Student: The target is the peptidoglycan-binding protein of Siculibacillus lacustris.

Target sequence: MHVLILLSSDKNRWLYWNIDRQIGPGSHGDDVRFAQYLLVYWSYTFELGYELTEVDGYWGPRTSAVMRAMEQNTFRRVVHDGYISPLPEPFDHHTSGNKNFKLDALLENYVRRATGFGVNQLSIERLNAVMRGIPTDGYCPPALAAALQKALSRTDL

Starting binder: QSPAPLQITEERLKKEQEGALKALREYLVEKGYSPEETDRQVAEARKKQLKFLKKFRKRKAAQ

Predicted structure:
Amino acid sequence: MHVLILLSSDKNRWLYWNIDRQIGPGSHGDDVRFAQYLLVYWSYTFELGYELTEVDGYWGPRTSAVMRAMEQNTFRRVVHDGYISPLPEPFDHHTSGNKNFKLDALLENYVRRATGFGVNQLSIERLNAVMRGIPTDGYCPPALAAALQKALSRTDL
Amino acid sequence: QSPAPLQITEERLKKEQEGALKALREYLVEKGYSPEETDRQVAEARKKQLKFLKKFRKRKAAQ
């Protein structure tokens, strides 16, 4: 997993966590673990009756059920295939039509639940504030944590 | 080194919410907000955190 940094015209930066492969049913690994962590918070946000309660890094039927529920109930434009797929690179937030923004939508929901920030604005400055308060004790795979630290050190861009 | 499997608990959620509020306050002070405006925004964020915590507790009790 790695981080994409896009600059807005108003000096805000958007951070997008991108993955190196498609993940979904039967997938396992640290990218699945991070996705499950975000899905736990999503499943408790919406009262749909199937919560994900454990983060184990194995994409089983409960993970799939929550992902399908997320696809049906998110305000973001997403593909309804039950998978998280890599964003295209180079990526342009304004021209790409917000396709396949599942990971970003899940992250935005996590930020809202953990911090109480509003849904409509995830600036780099607010993301930095949130991420400083989150324990780094193993939900961020080492490669993702390194990419996030690198992105935060470049907040002046 | 992948972390062990984890169950997301109320204690974990509270710790994350507390850390996030502290970080929000520090950010607002750094940006030059007055103490009054800082307190207002932190209280608003905490209100939203508590709404989610209530949902979380309700769902955990039903499990």

All structures and binding outcomes here are predictions, untested by experiment.

What happens when the binder takes P5T and R12H?

Tutor: Computed binding goes up, and this mutant becomes the template. In the binder's opening loop, Thr5 keeps proline's contact with target Asp56 and adds Glu54. In helix 1, His12 trades arginine's salt bridge to target Asp137 for a hydrogen bond and packing with target Tyr37. A polar ring may suit that tyrosine, though either change could be responsible.

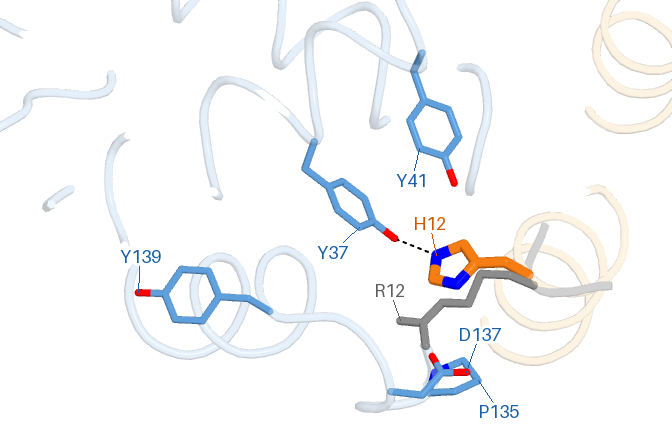
R12H beside target Tyr37 and Asp137, with the old side chain gray, the new one orange and target residues blue. Only one of the repeated predictions is pictured each time, with dashes for its possible hydrogen bonds; the text counts only contacts that most of the models share.

Student: What about F56W, R59W and K60L in helix 2?

Tutor: They are predicted to impair binding severely. All three positions still lie against target Tyr44, and Trp59 reaches target Gly49 and Tyr50. However, Arg59's salt bridge to target Glu51 and Lys60's hydrogen bond to Tyr44 disappear. Hydrophobic bulk seems a poor exchange for those polar links.

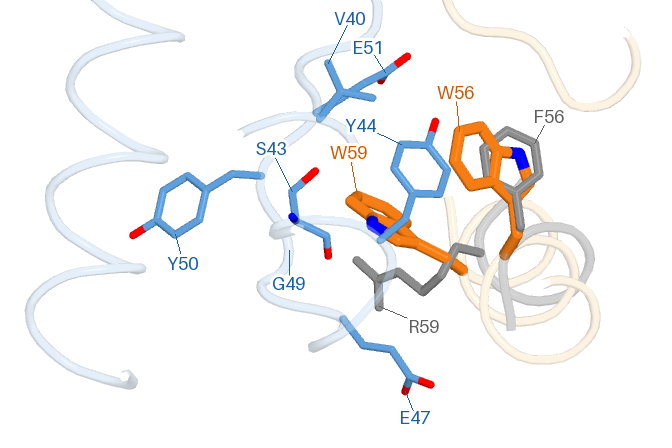
R59W and F56W near target Tyr44, Glu47 and Glu51.

Student: And A4V with E16L?

Tutor: Expected affinity falls steeply, and the mutant has no reliable placement on the target. In the template, Glu16 of helix 1 hydrogen-bonds to target Tyr37, Tyr41 and Tyr110, which leucine's side chain cannot do. Binder Ala4 bonds to target Arg33 through its backbone, which valine retains, so E16L is the likelier cause.

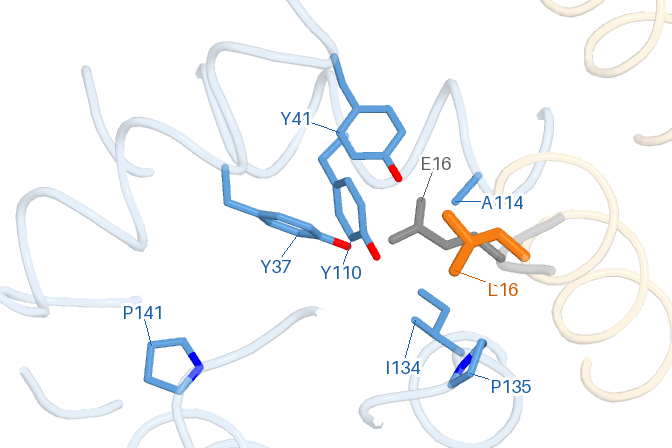
E16L among target Tyr37, Tyr41 and Tyr110.

Student: How do K48N, R59K and K60R fare?

Tutor: Computed binding is essentially unchanged, so the template stays. Along helix 2, Asn48 adds a hydrogen bond to the backbone of target Gly116. Lys59 preserves the salt bridge to target Glu51 and bonds to the target backbone at Ser43 and Phe46. Arg60 still touches target Tyr44 but loses the hydrogen bond. The gains and losses may cancel, or each may matter little.

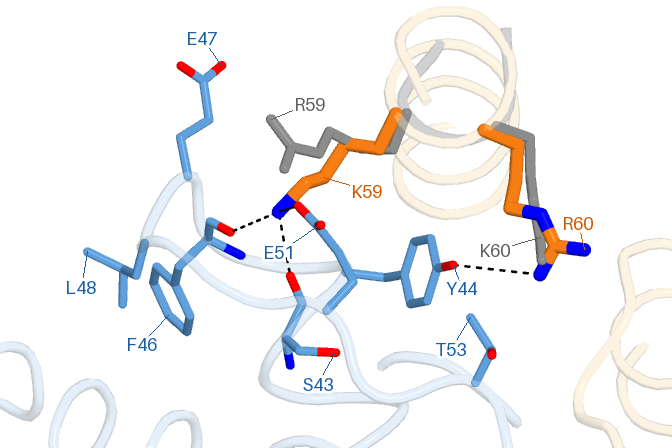
R59K and K60R with target Ser43, Tyr44, Phe46 and Glu51.

Student: What do K15P, G19P and A45R do?

Tutor: They are expected to reduce affinity greatly, and no dependable complex emerges. Binder Lys15 and Gly19 only graze the target, around Pro135 and Ile134, but both sit in helix 1, where proline would disrupt backbone hydrogen bonding on either side of Glu16. In helix 2, arginine might also crowd the spot where Ala45 meets target Gly116.

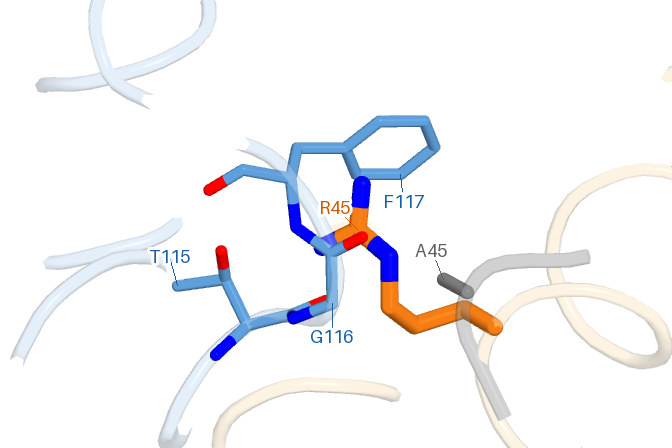
A45R laid onto the template's pose, beside target Thr115, Gly116 and Phe117.

Student: Suppose the changes are I8V, G19R and F52Y.

Tutor: Computed binding drops sharply. Val8 keeps the loop's contacts with target Tyr37, Val40 and Tyr41, Arg19 settles against target Gly133 and Pro135, and Tyr52 adds a hydrogen bond to the backbone of Tyr41. Elsewhere, despite some gains, binder His12 stops packing against Tyr37, Glu16 leaves target Ile134, and Gln17 loses its bond to the backbone of target Arg113. Perhaps the larger side chains displace helix 1.

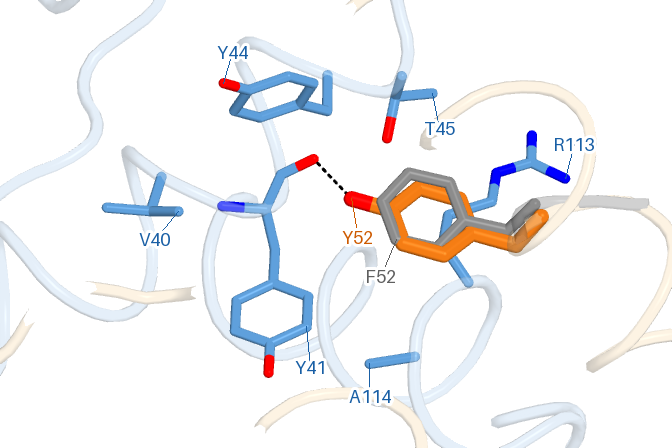
F52Y among target Tyr41, Tyr44, Thr45 and Arg113.

Student: How about L6I, Q7I and E16M?

Tutor: This mutant is predicted to impair binding badly, leaving its position uncertain. Methionine cannot reproduce the bonds between Glu16's carboxylate and the target's tyrosine hydroxyls. In the loop, Ile7 lacks the amide with which Gln7 bonds to target Glu54, and Ile6 reshapes a side chain that rests on target Tyr37. Any of these could contribute.

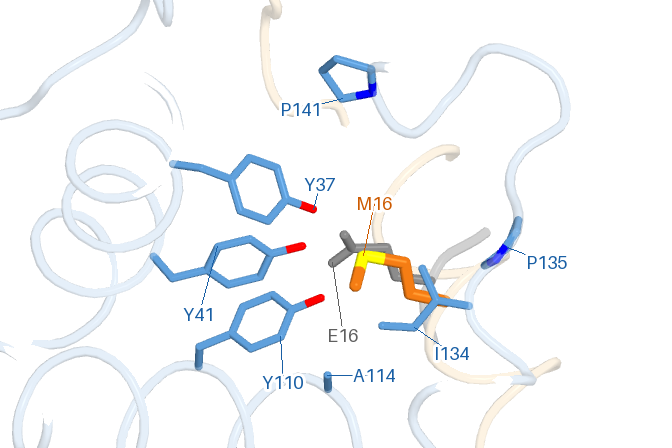
E16M with target Tyr37, Tyr41, Tyr110 and Ile134.

Student: What comes of A4Y, L24F and R59Y?

Tutor: A large fall in computed binding. Tyr4 gains packing with target Pro141 and Pro142, while Phe24 touches target Phe117 and Val130 as leucine does. Tyr59 stays against target Tyr44 but has no charge to pair with target Glu51. That loss plausibly matters, although binder Ile8 also loses its backbone bond to target Thr53.

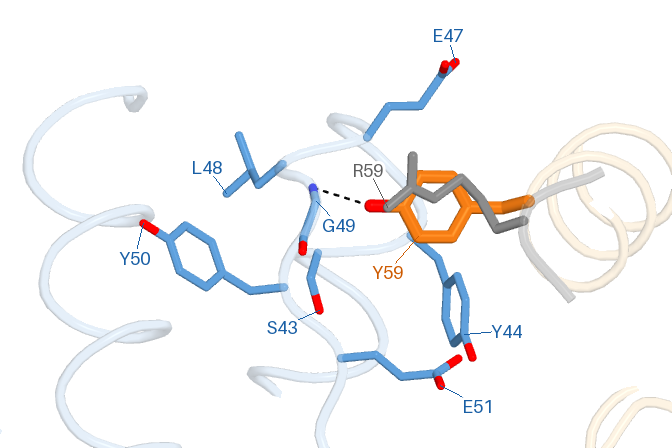
R59Y near target Tyr44, Glu47 and Glu51.

Student: And T5F, Q7G and Y33V?

Tutor: These are expected to reduce affinity. Phe5 loses contact with target Asp56, Gly7 gives up the hydrogen bond to target Glu54, and Val33 loses a faint contact with target Arg126. The backbone bonds from binder Leu6 and Ile8 to target Val55 and Thr53 also go, suggesting that the loop's side chains help hold its main chain in place.

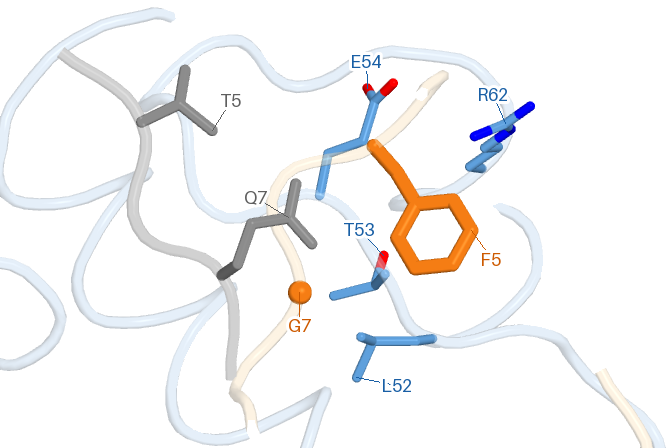
T5F and Q7G near target Thr53 and Glu54, with the template laid onto the mutant's pose.

Student: What is the result of L13F, F52M and F56E?

Tutor: Computed binding goes far down. Phe13 gains packing with target Tyr41 and Arg113, but Met52 leaves the site that Phe52 fills between target Tyr41, Tyr44, Thr45 and Arg113. Glu56 forms a salt bridge with Arg113, yet abandons Tyr44 and approaches the negative charge of target Glu47. This patch appears to prefer the phenylalanine rings of helix 2.

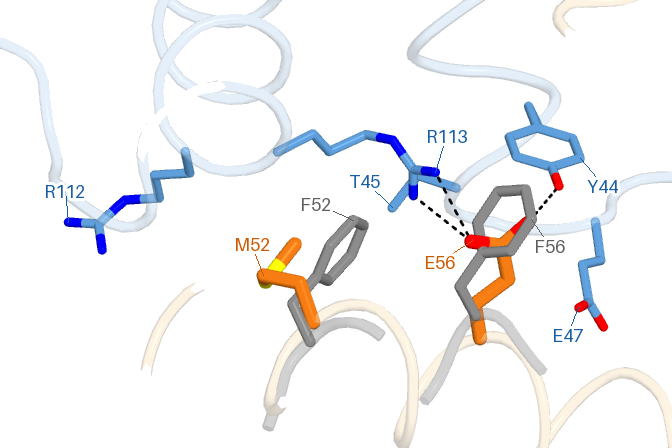
F52M and F56E near target Tyr44, Glu47 and Arg113, with the template laid onto the mutant's pose.

Student: What if H12F accompanies F52A?

Tutor: The pair is predicted to impair binding heavily, with no trustworthy bound arrangement. Phe12 cannot make histidine's hydrogen bond to target Tyr37, and Ala52 is probably too small to fill the space beside target Tyr41 and Tyr44. Both helices are altered at once, so their effects cannot be separated.

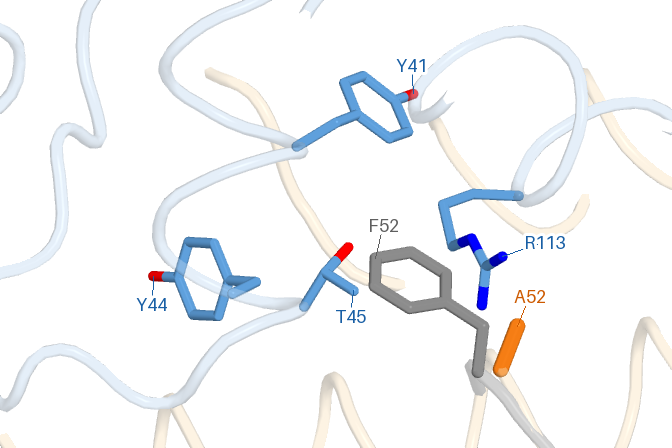
F52A laid onto the template's pose, among target Tyr41, Tyr44, Thr45 and Arg113.

Student: How does Y27K with R59H turn out?

Tutor: Expected affinity is much lower, and where this mutant sits is unclear. Lys27 replaces a helix 1 ring that rests on target Arg126 and Ala129, possibly putting like charges together. His59 is shorter than arginine and mostly neutral, so it is unlikely to sustain the salt bridge to target Glu51.

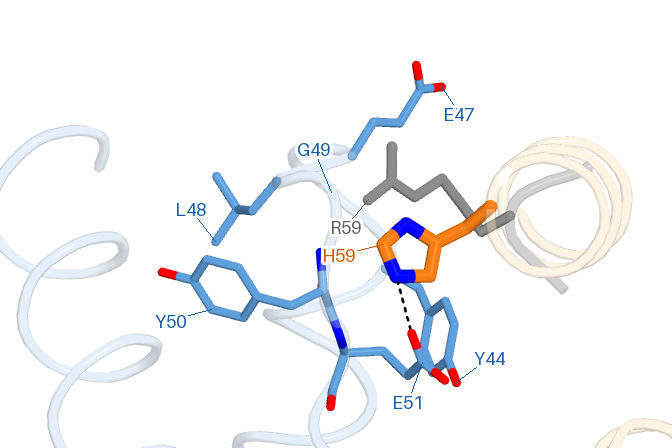
R59H beside target Tyr44, Glu47 and Glu51.

Student: And L6Y, E16M and Y27D?

Tutor: Computed binding plunges, and no convincing placement is found. The binder again lacks Glu16's carboxylate, loses the ring against target Arg126 and Ala129, and carries more bulk where Leu6 meets target Tyr37. The Glu16 replacements share this outcome, which suggests an anchor, although each comes with other changes.

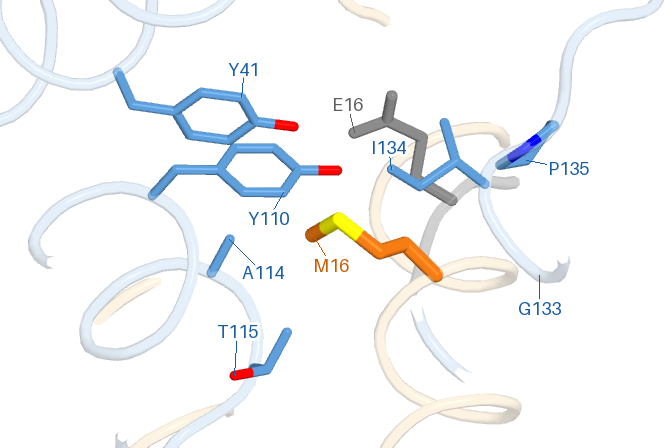
E16M near target Tyr41, Tyr110 and Ile134.

Student: What about L13V, K31R and K48N?

Tutor: Together they are expected to enhance affinity, and this mutant is the new template. Val13 in helix 1 sits against target Tyr41, which leucine only brushes. Asn48 hydrogen-bonds to the backbone of target Gly116, and binder Lys15 gains packing with target Pro135. Arg31, like the lysine before it, makes no lasting contact. Asn48 forms the same bond in the earlier mutant with no net gain, so that bond alone may not explain the result.

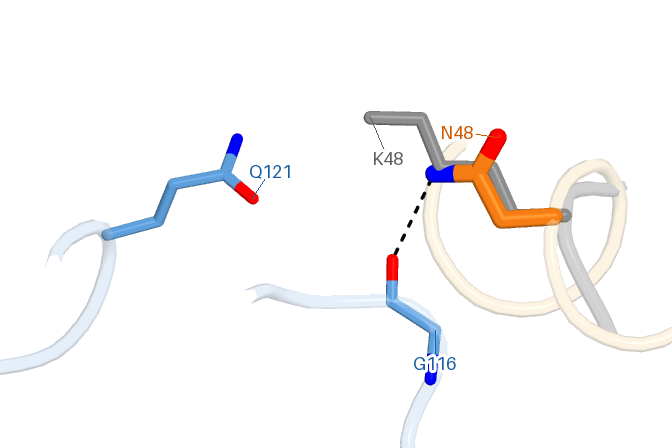
K48N with target Gly116 and Gln121.

Student: On that template, what do Y27P and Q63L do?

Tutor: They are predicted to impair binding strongly. Pro27 keeps contact with target Ala129 but loses Arg126, and it may distort helix 1. At the binder's C-terminus, Leu63 cannot make glutamine's hydrogen bond to target Tyr44. Binder Lys15 also slips off target Pro135.

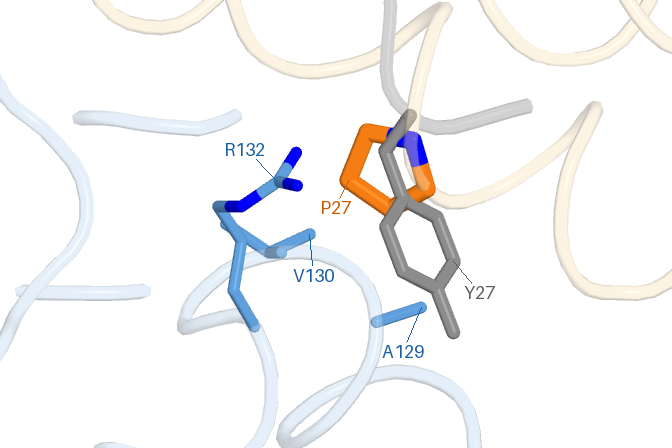
Y27P near target Ala129, Val130 and Arg132, with the template laid onto the mutant's pose.

Student: How do T5D, Q7V and R59K compare?

Tutor: Computed binding goes down. Asp5 loses threonine's contacts with target Glu54 and Asp56, plausibly through charge repulsion, and Val7 loses the hydrogen bond to Glu54. Lys59 keeps the salt bridge to target Glu51, as it does in the earlier neutral mutant, so suspicion falls on the loop changes.

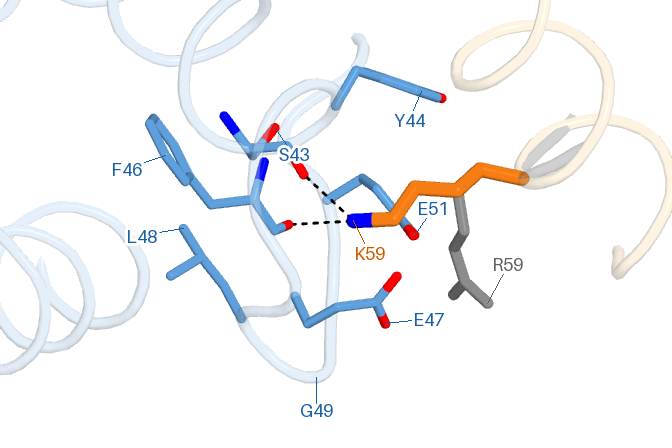
R59K with target Ser43, Tyr44, Phe46 and Glu51.

Student: And T5F with L24K?

Tutor: These are expected to reduce affinity greatly. Phe5 again loses target Asp56, while binder Ala4 and Gln7 lose their bonds to target Arg33 and Glu54. Lys24 keeps touching target Phe117 but not Val130, and its charge probably suits that hydrophobic patch poorly. A new salt bridge from binder Glu30 to target Arg132 apparently fails to compensate.

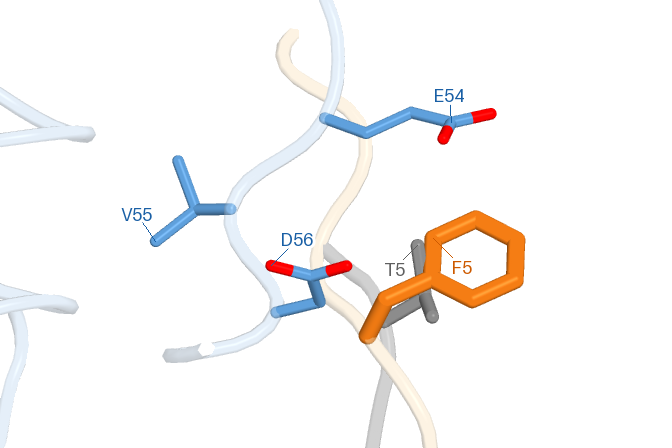
T5F beside target Glu54, Val55 and Asp56.

Student: Which design comes out best overall?

Tutor: The one carrying P5T, R12H, L13V, K31R and K48N, whose predicted binding is far better than the starting binder's.

Its sequence: QSPATLQITEEHVKKEQEGALKALREYLVERGYSPEETDRQVAEARKNQLKFLKKFRKRKAAQ

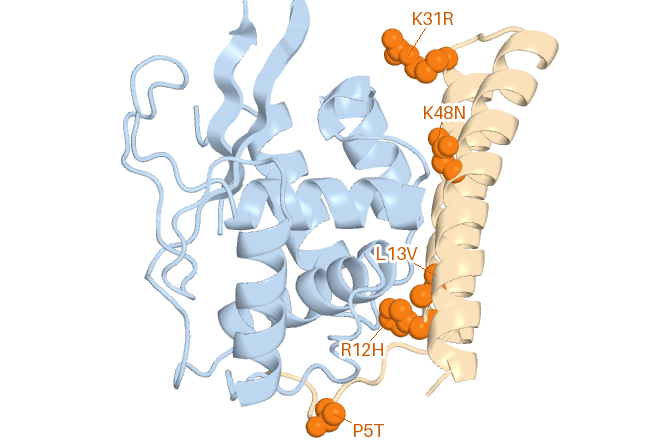
The final complex, with the target pale blue, the binder pale orange and side chains that differ from the start as orange spheres.

Student: So what does this target want from a binder?

Tutor: The changes come in groups, so individual roles are inferred. In binder helix 1, the predictions favor a carboxylate at 16 for target Tyr37, Tyr41 and Tyr110, supported by a hydrogen-bonding ring at 12 and a compact hydrophobic residue at 13. Further along, they favor leucine at 24 for target Phe117 and Val130, and tyrosine at 27 against target Arg126.

In helix 2, they favor phenylalanines at 52 and 56 around target Tyr44 and a positive charge at 59 for target Glu51, with asparagine fitting at 48. The opening loop does best with neutral polar residues at 5 and 7 beside target Glu54 and Asp56.

They argue against prolines within helix 1, an acid or a bulky ring at 5, a charge at 24, and hydrophobic replacements for side chains that supply hydrogen bonds or salt bridges.